Editing an antibody against a Thalassotalea toxin

The target was a toxin from the bacterium Thalassotalea, or possibly one domain of it. The site was a mostly helical surface of mixed hydrophobic and polar residues, with a short strand at one edge.

Target sequence: MANYILSNKADSDLAEIYEYGVLNFGKEQASNYLIGLHDKFELIIQNKFIGLSADEISLGLKRALHNSHVIFYQEQDANILIVRVLRSEMDFERHLY

Starting antibody Fv: VH: EVKLEESGGGLVQPGGSMKLSCAASGFTFSSPVVDWVRQSPEKGLEWVAEISLNPYNYAIHYAESVKGRFTVSRDDSKSSVYLQMNSLRAEDTGIYYCSGFFFLYWGQGTLVTVSA VL: QVVLTQSPGIMSASPGEKVTITCSASSSVSDMYWFQQKPGTSPKLWIYSTSTLASGVPARFRGSGSGTSYSLTISRMEAEDAATYYCQQDDDNTYTFGGGTKLEIK

Predicted starting complex, target first:
């Protein structure tokens, strides 16, 4: 199966999620959360029906929910591109561009 | 695919120094931390050190057994982490792994032998 | 510093047998992690957050426990499960591993 690729902004999103988690919940819970995000990215690769269309934001964009975050991604030939990982209450249009 | 590769191991005398490298490659690799873990027949798996890859908060932690003798560092431009080992002792002998993303990814290890 | 003691050190199981490996902590810990290692290979994360199977781990594996007592269980031993299993915990920005349990197939 294909791999996932993190965009530069998605990479920063993961770093921010980890730092927030460490400060508020402790390192152990923060690391468990990121491992869980990794597992979710793997599930998205394995099952194209997990995500919902986000074409209203950008054509070809998809989203999937993971706890309090939304994963925005694009399907590519050999992999998926994780575009952003944002908190579910954010204004996605302002943060995606 | 994500790949970690350790290098720099070999034979060294007690009191000597050695520098290990951990290079990351592949399509996607993002890890908030990198850890060094060593393995020997006598002690099994033993955590050695961790370095944060967060550009805003450089946290470094060491196992008590290596504090003051080992230094971990990073070079973001080369996607690499280093372990500088000084004042080596026989009990430092083992296979040294670098591990990323909270022990999800592991290199294949590099052997360090500290022997007179 | 927390000391993890695994039991047994070595055990054998026939195919289809239930296997239980224990990990005892010298003081209470909030979570336990498990790694599988086969000869000549690097460790693999097997179970995290006490009971969550890592991606690709067969459903016959189960992690459980709390406080000072944790276990890894295989409901039905298969030949491919023969390996050394390590428990691990995070305590105050340090990590400790158990001594390992070598699981062999009969």
């Amino acid at each position: 199966m294909a791999n996932y690729i993190l965009s530069n902004k998605a990479d920063s999103d993961l770093a921010e999620i980890y730092e927030y988690g460490v400060l508020n919940f402790g390192k152990e819970q923060a690391s468990n959360y990121l491992i869980g995000l990794h597992d979710k990215f793997e599930l998205i690769i394995q099952n194209k029906f997990i995500g919902l269309s986000a074409d209203e934001i950008s054509l070809g964009l998809k989203r999937a929910l993971h706890n309090s975050h939304v994963i925005f991604y694009q399907e590519q030939d050999a992999n998926i591109l994780i575009v952003r990982v944002l908190r579910s209450e954010m204004d996605f249009e302002r943060h995606l561009y | 695919e994500v790949k970690l590769e350790e290098s720099g191991g070999g034979l060294v005398q007690p009191g000597g120094s050695m520098k290990l490298s951990c290079a990351a490659s592949g399509f996607t690799f993002s890890s908030p931390v990198v850890d060094w873990v060593r393995q020997s027949p006598e002690k099994g798996l033993e955590w050695v050190a961790e370095i944060s890859l967060n550009p805003y908060n450089y946290a470094i932690h060491y196992a008590e057994s290596v504090k003051g003798r080992f230094t971990v560092s990073r070079d973001d431009s080369k996607s690499s982490v280093y372990l500088q080992m000084n004042s080596l002792r026989a009990e430092d002998t083992g296979i040294y792994y670098c591990s990323g993303f909270f022990f999800l990814y592991w290199g294949q290890g590099t052997l360090v032998t500290v022997s007179a | 510093q927390v000391v993890l003691t695994q039991s047994p050190g070595i055990m054998s199981a026939s195919p289809g047998e239930k296997v239980t490996i224990t990990c005892s902590a010298s003081s209470s810990v909030s979570d336990m992690y498990w790694f599988q290692q086969k000869p000549g290979t690097s460790p693999k994360l097997w179970i995290y957050s006490t009971s969550t199977l890592a991606s690709g781990v067969p459903a016959r594996f189960r992690g459980s426990g709390s406080g000072t007592s944790y276990s890894l269980t295989i409901s039905r031993m298969e030949a491919e499960d023969a390996a050394t299993y390590y428990c691990q915990q995070d305590d105050d920005n340090t990590y400790t591993f158990g001594g390992g349990t070598k699981l062999e197939i009969k």

All structures were computed, and each edit's effect was inferred from how the predicted interface was rated, with nothing measured. Antibody residues are marked HC (heavy chain) or LC (light chain), and unmarked residues are the toxin's. Numbering runs sequentially along each chain. Each round started from the best design so far, called the baseline.

In the starting model, HC F101, HC F102 and HC L104 of CDR-H3 together covered Y18, S31, L34, I35 and H38. The light chain added packing on I35 and hydrogen bonds to K27, E28, N32 and D39.

Round 1 tried HC F27Y/Y105P, and the modelled interface deteriorated sharply. HC F27 had rested against I5, and HC Y105 had hydrogen-bonded to H38. Proline cannot make that bond and may have distorted CDR-H3, but the variant could not be placed reliably, so the cause stayed uncertain.

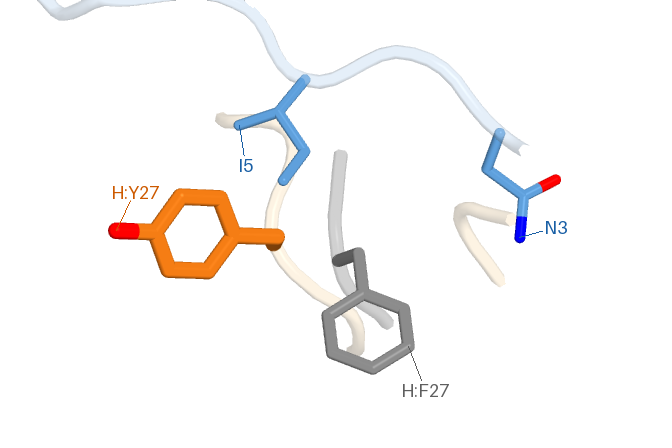
HC F27Y near toxin N3 and I5, with the old side chain gray, the new one orange and toxin residues blue. Each close-up shows one of several predicted models, with close polar atoms joined by dashes; the description keeps to bonds found in a majority of the models.

Round 2 combined HC L104N with LC Y48L/S49T and was predicted to impair binding severely. In the baseline, HC L104 lay against H38, LC Y48 covered I35 and hydrogen-bonded to D39, and LC S49 grazed N32. Again no dependable pose emerged to show what replaced these contacts.

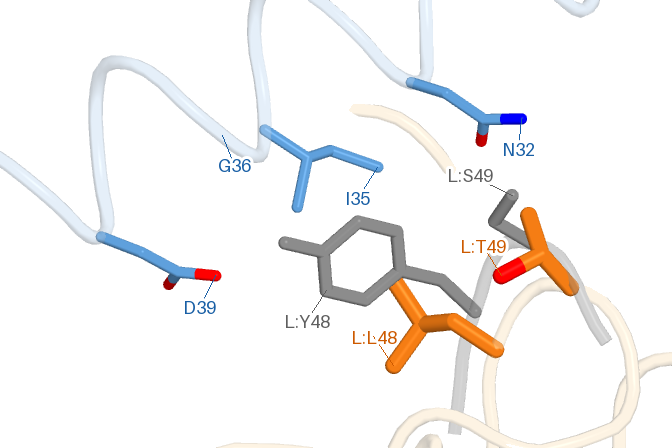
LC Y48L/S49T with toxin N32, I35, G36 and D39.

With HC L104Q/Y105H in round 3, predicted binding was reduced. HC Q104 kept contact with H38, added a hydrogen bond to it and reached I35, while HC H105 touched H38 without the tyrosine's hydrogen bond. Losing that bond, or putting a polar amide against hydrophobic I35, may have outweighed the gains.

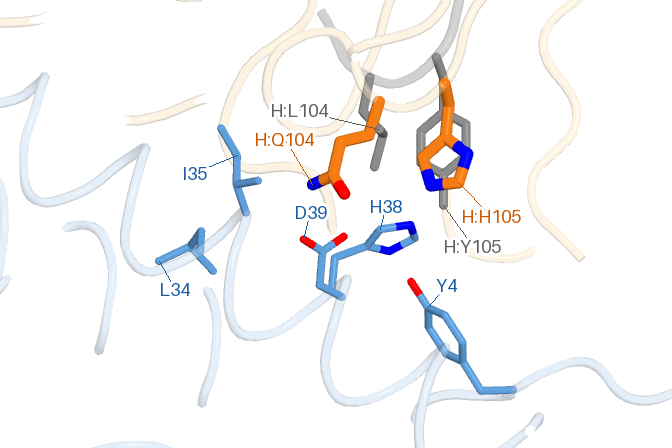
HC L104Q/Y105H beside toxin Y4, I35 and H38.

Round 4, HC T28V/P32L/L104Q, was predicted to be very harmful. HC Q104 behaved as before. HC V28 met D11 where the threonine had brushed Y4, and HC L32 lost the proline's packing on Y18. The steeper decline might reflect a disturbed CDR-H1, though neither edit there was tested alone.

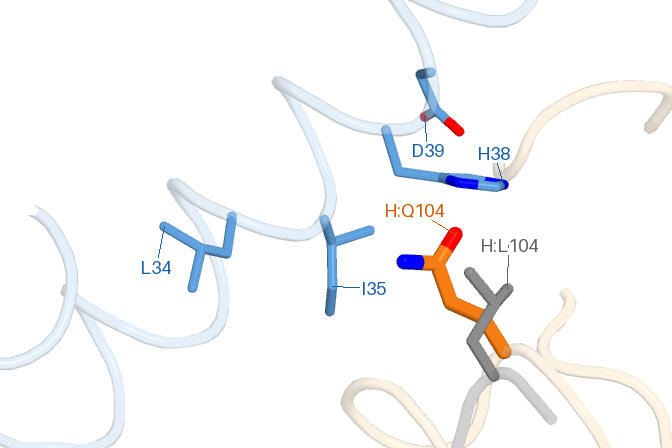
HC L104Q among toxin L34, I35, H38 and D39.

Round 5 paired HC N54Y with LC Y48K, and predicted binding was greatly reduced. The original residues had hydrogen-bonded to E19 and D39, respectively. A lysine near acidic D39 might look attractive, but it sacrificed the ring that covered I35. The pose was too uncertain to tell which loss mattered.

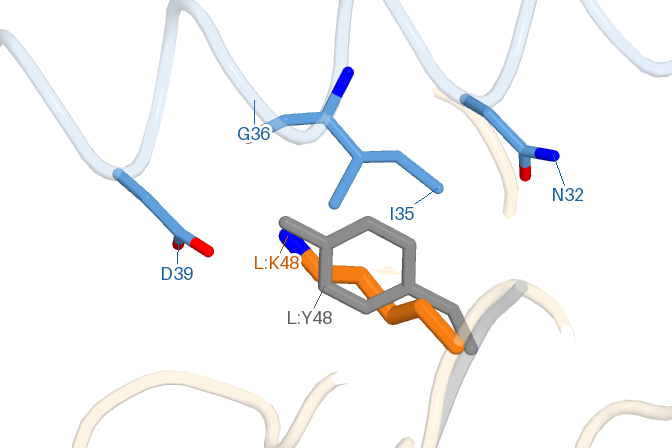
LC Y48K laid onto the earlier design's pose, near toxin N32, I35 and D39.

In round 6, HC L104I and LC D90N improved the modelled interface. HC I104 packed against I35 as well as H38, reaching as glutamine had but with a nonpolar side chain. LC N90 settled against E28, which the aspartate had only skimmed, plausibly because two negative charges no longer repelled. Either edit could have been responsible, and both entered the baseline.

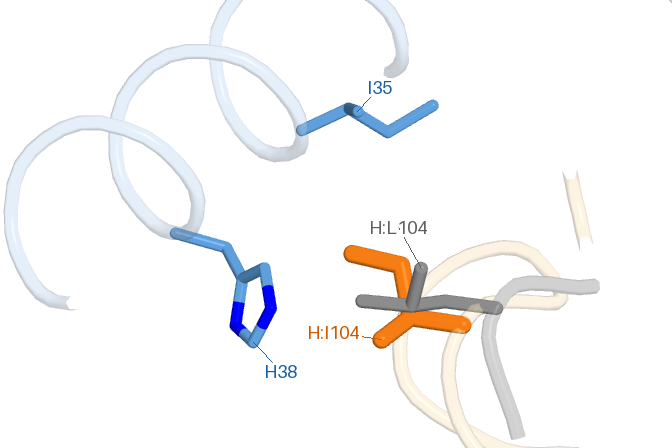
HC L104I against toxin I35 and H38.

Round 7 introduced HC S30Y and LC D31F/Y95E, which were predicted to diminish binding. HC Y30 gave up a hydrogen bond to D11. LC F31 removed a negative charge near E28 and lay along E28 and Q29, but lost a hydrogen bond to N32. LC E95 turned a hydrogen bond with K27 into a salt bridge. Better charge matching apparently did not offset the losses.

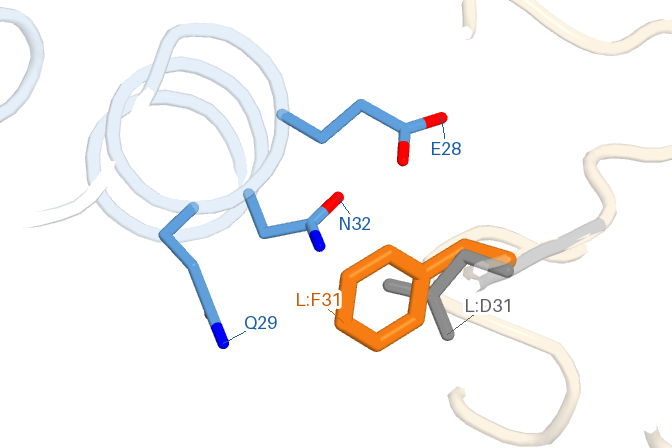
LC D31F near toxin E28, Q29 and N32.

After HC S30A and LC S30N in round 8, predicted binding was essentially unchanged, and the baseline stayed. LC N30 hardly reached E28, just like the serine. HC A30 lost the hydrogen bond to D11, suggesting that this bond alone did not explain the previous round.

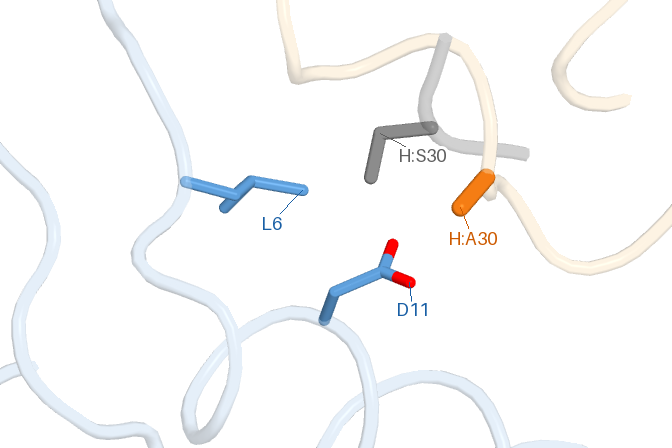
HC S30A beside toxin L6 and D11.

Round 9 made HC F102K and LC L53I, and the modelled interface deteriorated badly. HC F102 had nestled among Y18, S31, L34 and I35. Lysine kept most of those neighbours and hydrogen-bonded to Y18, but lost L34. Since LC I53 remained at the fringe of D39, the likelier cause was a charge replacing a ring in a largely hydrophobic patch.

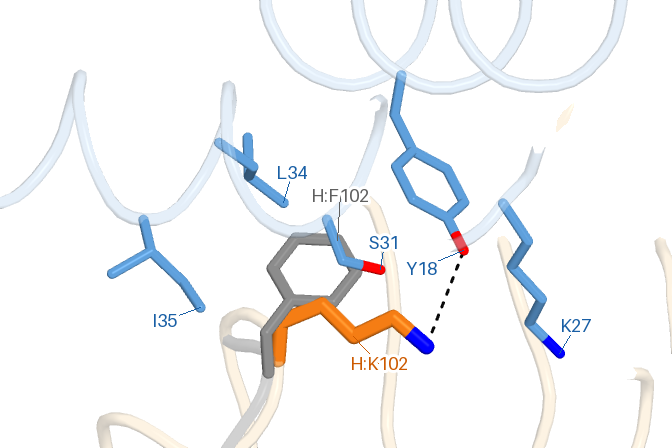
HC F102K among toxin Y18, S31, L34 and I35.

Round 10's HC N57K and LC S55R were predicted to be harmful. The new side chains made closer contact with E19 and E42, respectively, yet neither formed a salt bridge. Elsewhere, heavy-chain hydrogen bonds to D11 and Y4 disappeared. Simply placing positive charges near acidic residues did not seem to be enough.

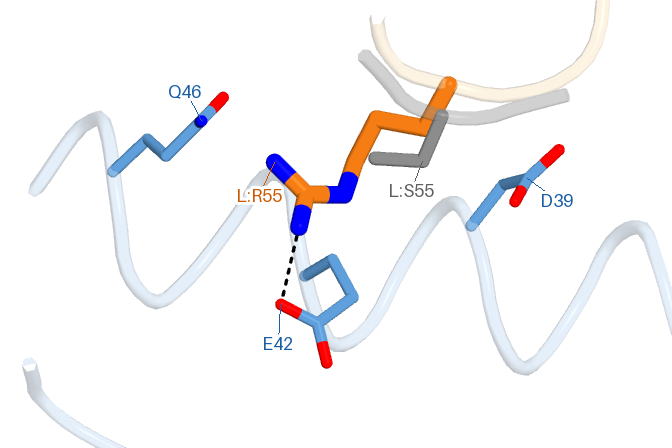
LC S55R near toxin D39, E42 and Q46.

Round 11 tested LC Y33R/Y48H, which was predicted to be harmless but no advance, so it was not kept. LC R33 preserved the hydrogen bond to N32 and added one to S31. LC H48 both covered I35 and hydrogen-bonded to D39, as tyrosine had. The replacements were probably tolerated because they did the same jobs.

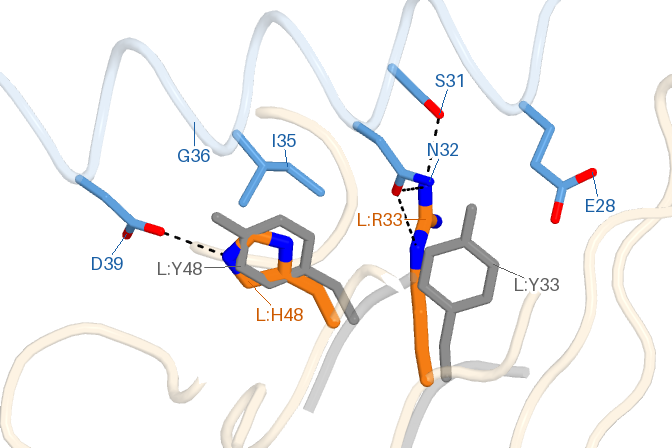
LC Y33R/Y48H with toxin S31, N32, I35 and D39.

Round 12 brought HC S52D/P55R and LC S30N/D31Y, together predicted to boost binding. LC Y31 lost the hydrogen bond to N32 but lay against E28 without the aspartate's repelling charge. HC D52 just reached Y18, LC N30 stayed marginal to E28, and HC R55 found no consistent partner. Charge relief was a plausible explanation, although LC D31F had offered it too in an unfavorable combination. All four edits joined the baseline.

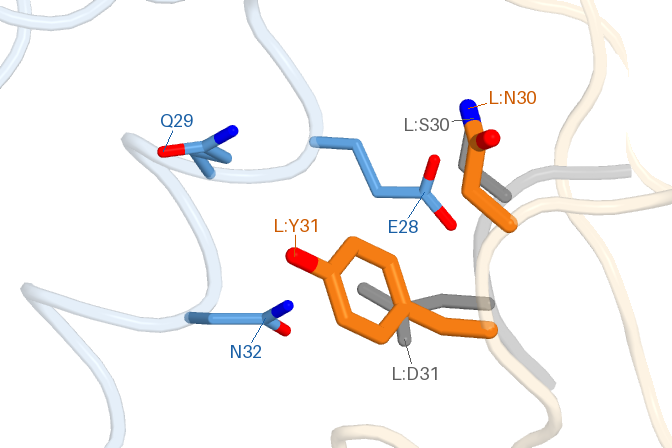
LC S30N/D31Y beside toxin E28, Q29 and N32.

In round 13, HC S30T/N54R/Y56L/F101L left predicted binding about level and was set aside. HC L56 spread across Y18, E19 and V22, where tyrosine had packed only on E19. Meanwhile, HC L101 lost most of the ring's contact with L14, L34 and H38, HC T30 lost the hydrogen bond to D11, and HC R54 made no lasting contact. Gains and losses may have cancelled.

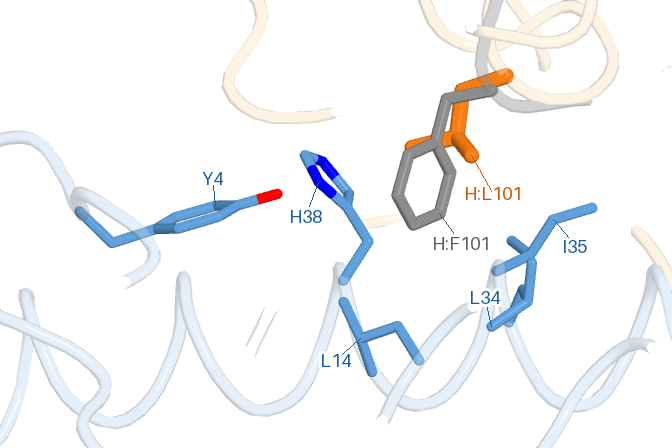
HC F101L near toxin L14, L34 and H38.

Round 14 combined HC D52N with LC Y33V/Y48F, and the modelled interface deteriorated. HC N52 remained peripheral. LC V33 lost the tyrosine's packing and hydrogen bonds with E28 and N32, while LC F48 still covered I35 but had no hydroxyl for D39. The contrast with round 11 suggested that polar contacts from this light-chain pair were useful.

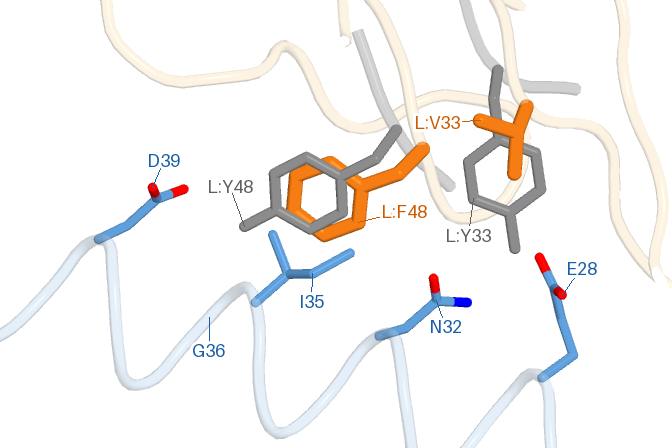
LC Y33V/Y48F with toxin E28, N32, I35 and D39.

Round 15, HC L53I/Y56M with LC A54R, was predicted to improve binding and became the baseline. HC I53 packed against A15 and Y18, where leucine had made no stable contact. HC M56 spanned Y18, E19 and V22, much as HC L56 had. LC R54 turned a glancing contact with D39 into a salt bridge. CDR-H1 also gained contacts with Y4 and L6, although HC Y105 lost its hydrogen bonds. Both hydrophobic coverage and charge pairing may have contributed.

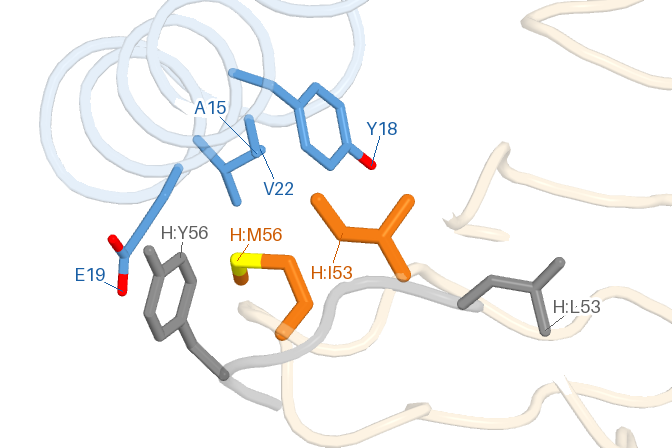
HC L53I/Y56M near toxin A15, Y18, E19 and V22, with the old binder laid onto the new pose.

With HC F101N and LC R54Y in round 16, predicted binding was reduced. HC N101 hydrogen-bonded to H38 but no longer covered L34. LC Y54 touched I35, D39 and E42 but could not keep the salt bridge. The new contacts seemed a poor trade, though the two edits' effects could not be separated.

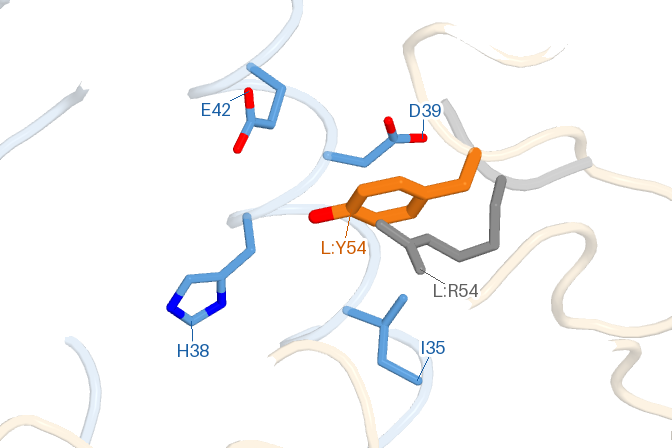
LC R54Y among toxin I35, H38, D39 and E42.

The best design was therefore the one from round 15, with predicted binding far better than at the start. It carried HC S52D/L53I/P55R/Y56M/L104I and LC S30N/D31Y/A54R/D90N. In its confidently modelled interface, some initially quiet edits had found partners: HC D52 formed a salt bridge with K27, HC R55 formed one with E19, and LC N30 hydrogen-bonded to E28.

Final sequence: VH: EVKLEESGGGLVQPGGSMKLSCAASGFTFSSPVVDWVRQSPEKGLEWVAEIDINRMNYAIHYAESVKGRFTVSRDDSKSSVYLQMNSLRAEDTGIYYCSGFFFIYWGQGTLVTVSA VL: QVVLTQSPGIMSASPGEKVTITCSASSSVNYMYWFQQKPGTSPKLWIYSTSTLRSGVPARFRGSGSGTSYSLTISRMEAEDAATYYCQQNDDNTYTFGGGTKLEIK

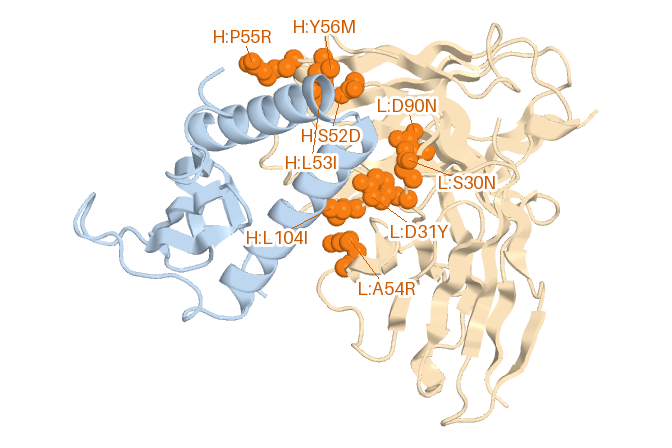
The final complex, with the toxin pale blue, the antibody pale orange and side chains that differ from the start as orange spheres.

Overall, the predictions favored a hydrophobic center over Y18, L34, I35 and H38, supplied by aromatic HC F101 and HC F102 and branched HC I104, with a polar ring such as tyrosine or histidine at LC 48. Beside it, they favored nonpolar HC I53 and HC M56 across A15, Y18 and V22, with CDR-H1 lying along the strand. Around the rim, the preferred design had a hydrogen-bond donor at LC 33 for N32, neutral residues at LC 31 and LC 90 beside E28, acids at HC 50 and HC 52 for K27, and arginines at HC 55 and LC 54 for E19 and D39.

The predictions went against combinations that put charged or polar residues at HC 101, HC 102 or HC 104, placed proline at HC 105, removed the polar ring at LC 48, or added positive charges at HC 57 and LC 55. Because every round changed several residues, these preferences are firmer for the combinations than for any single edit.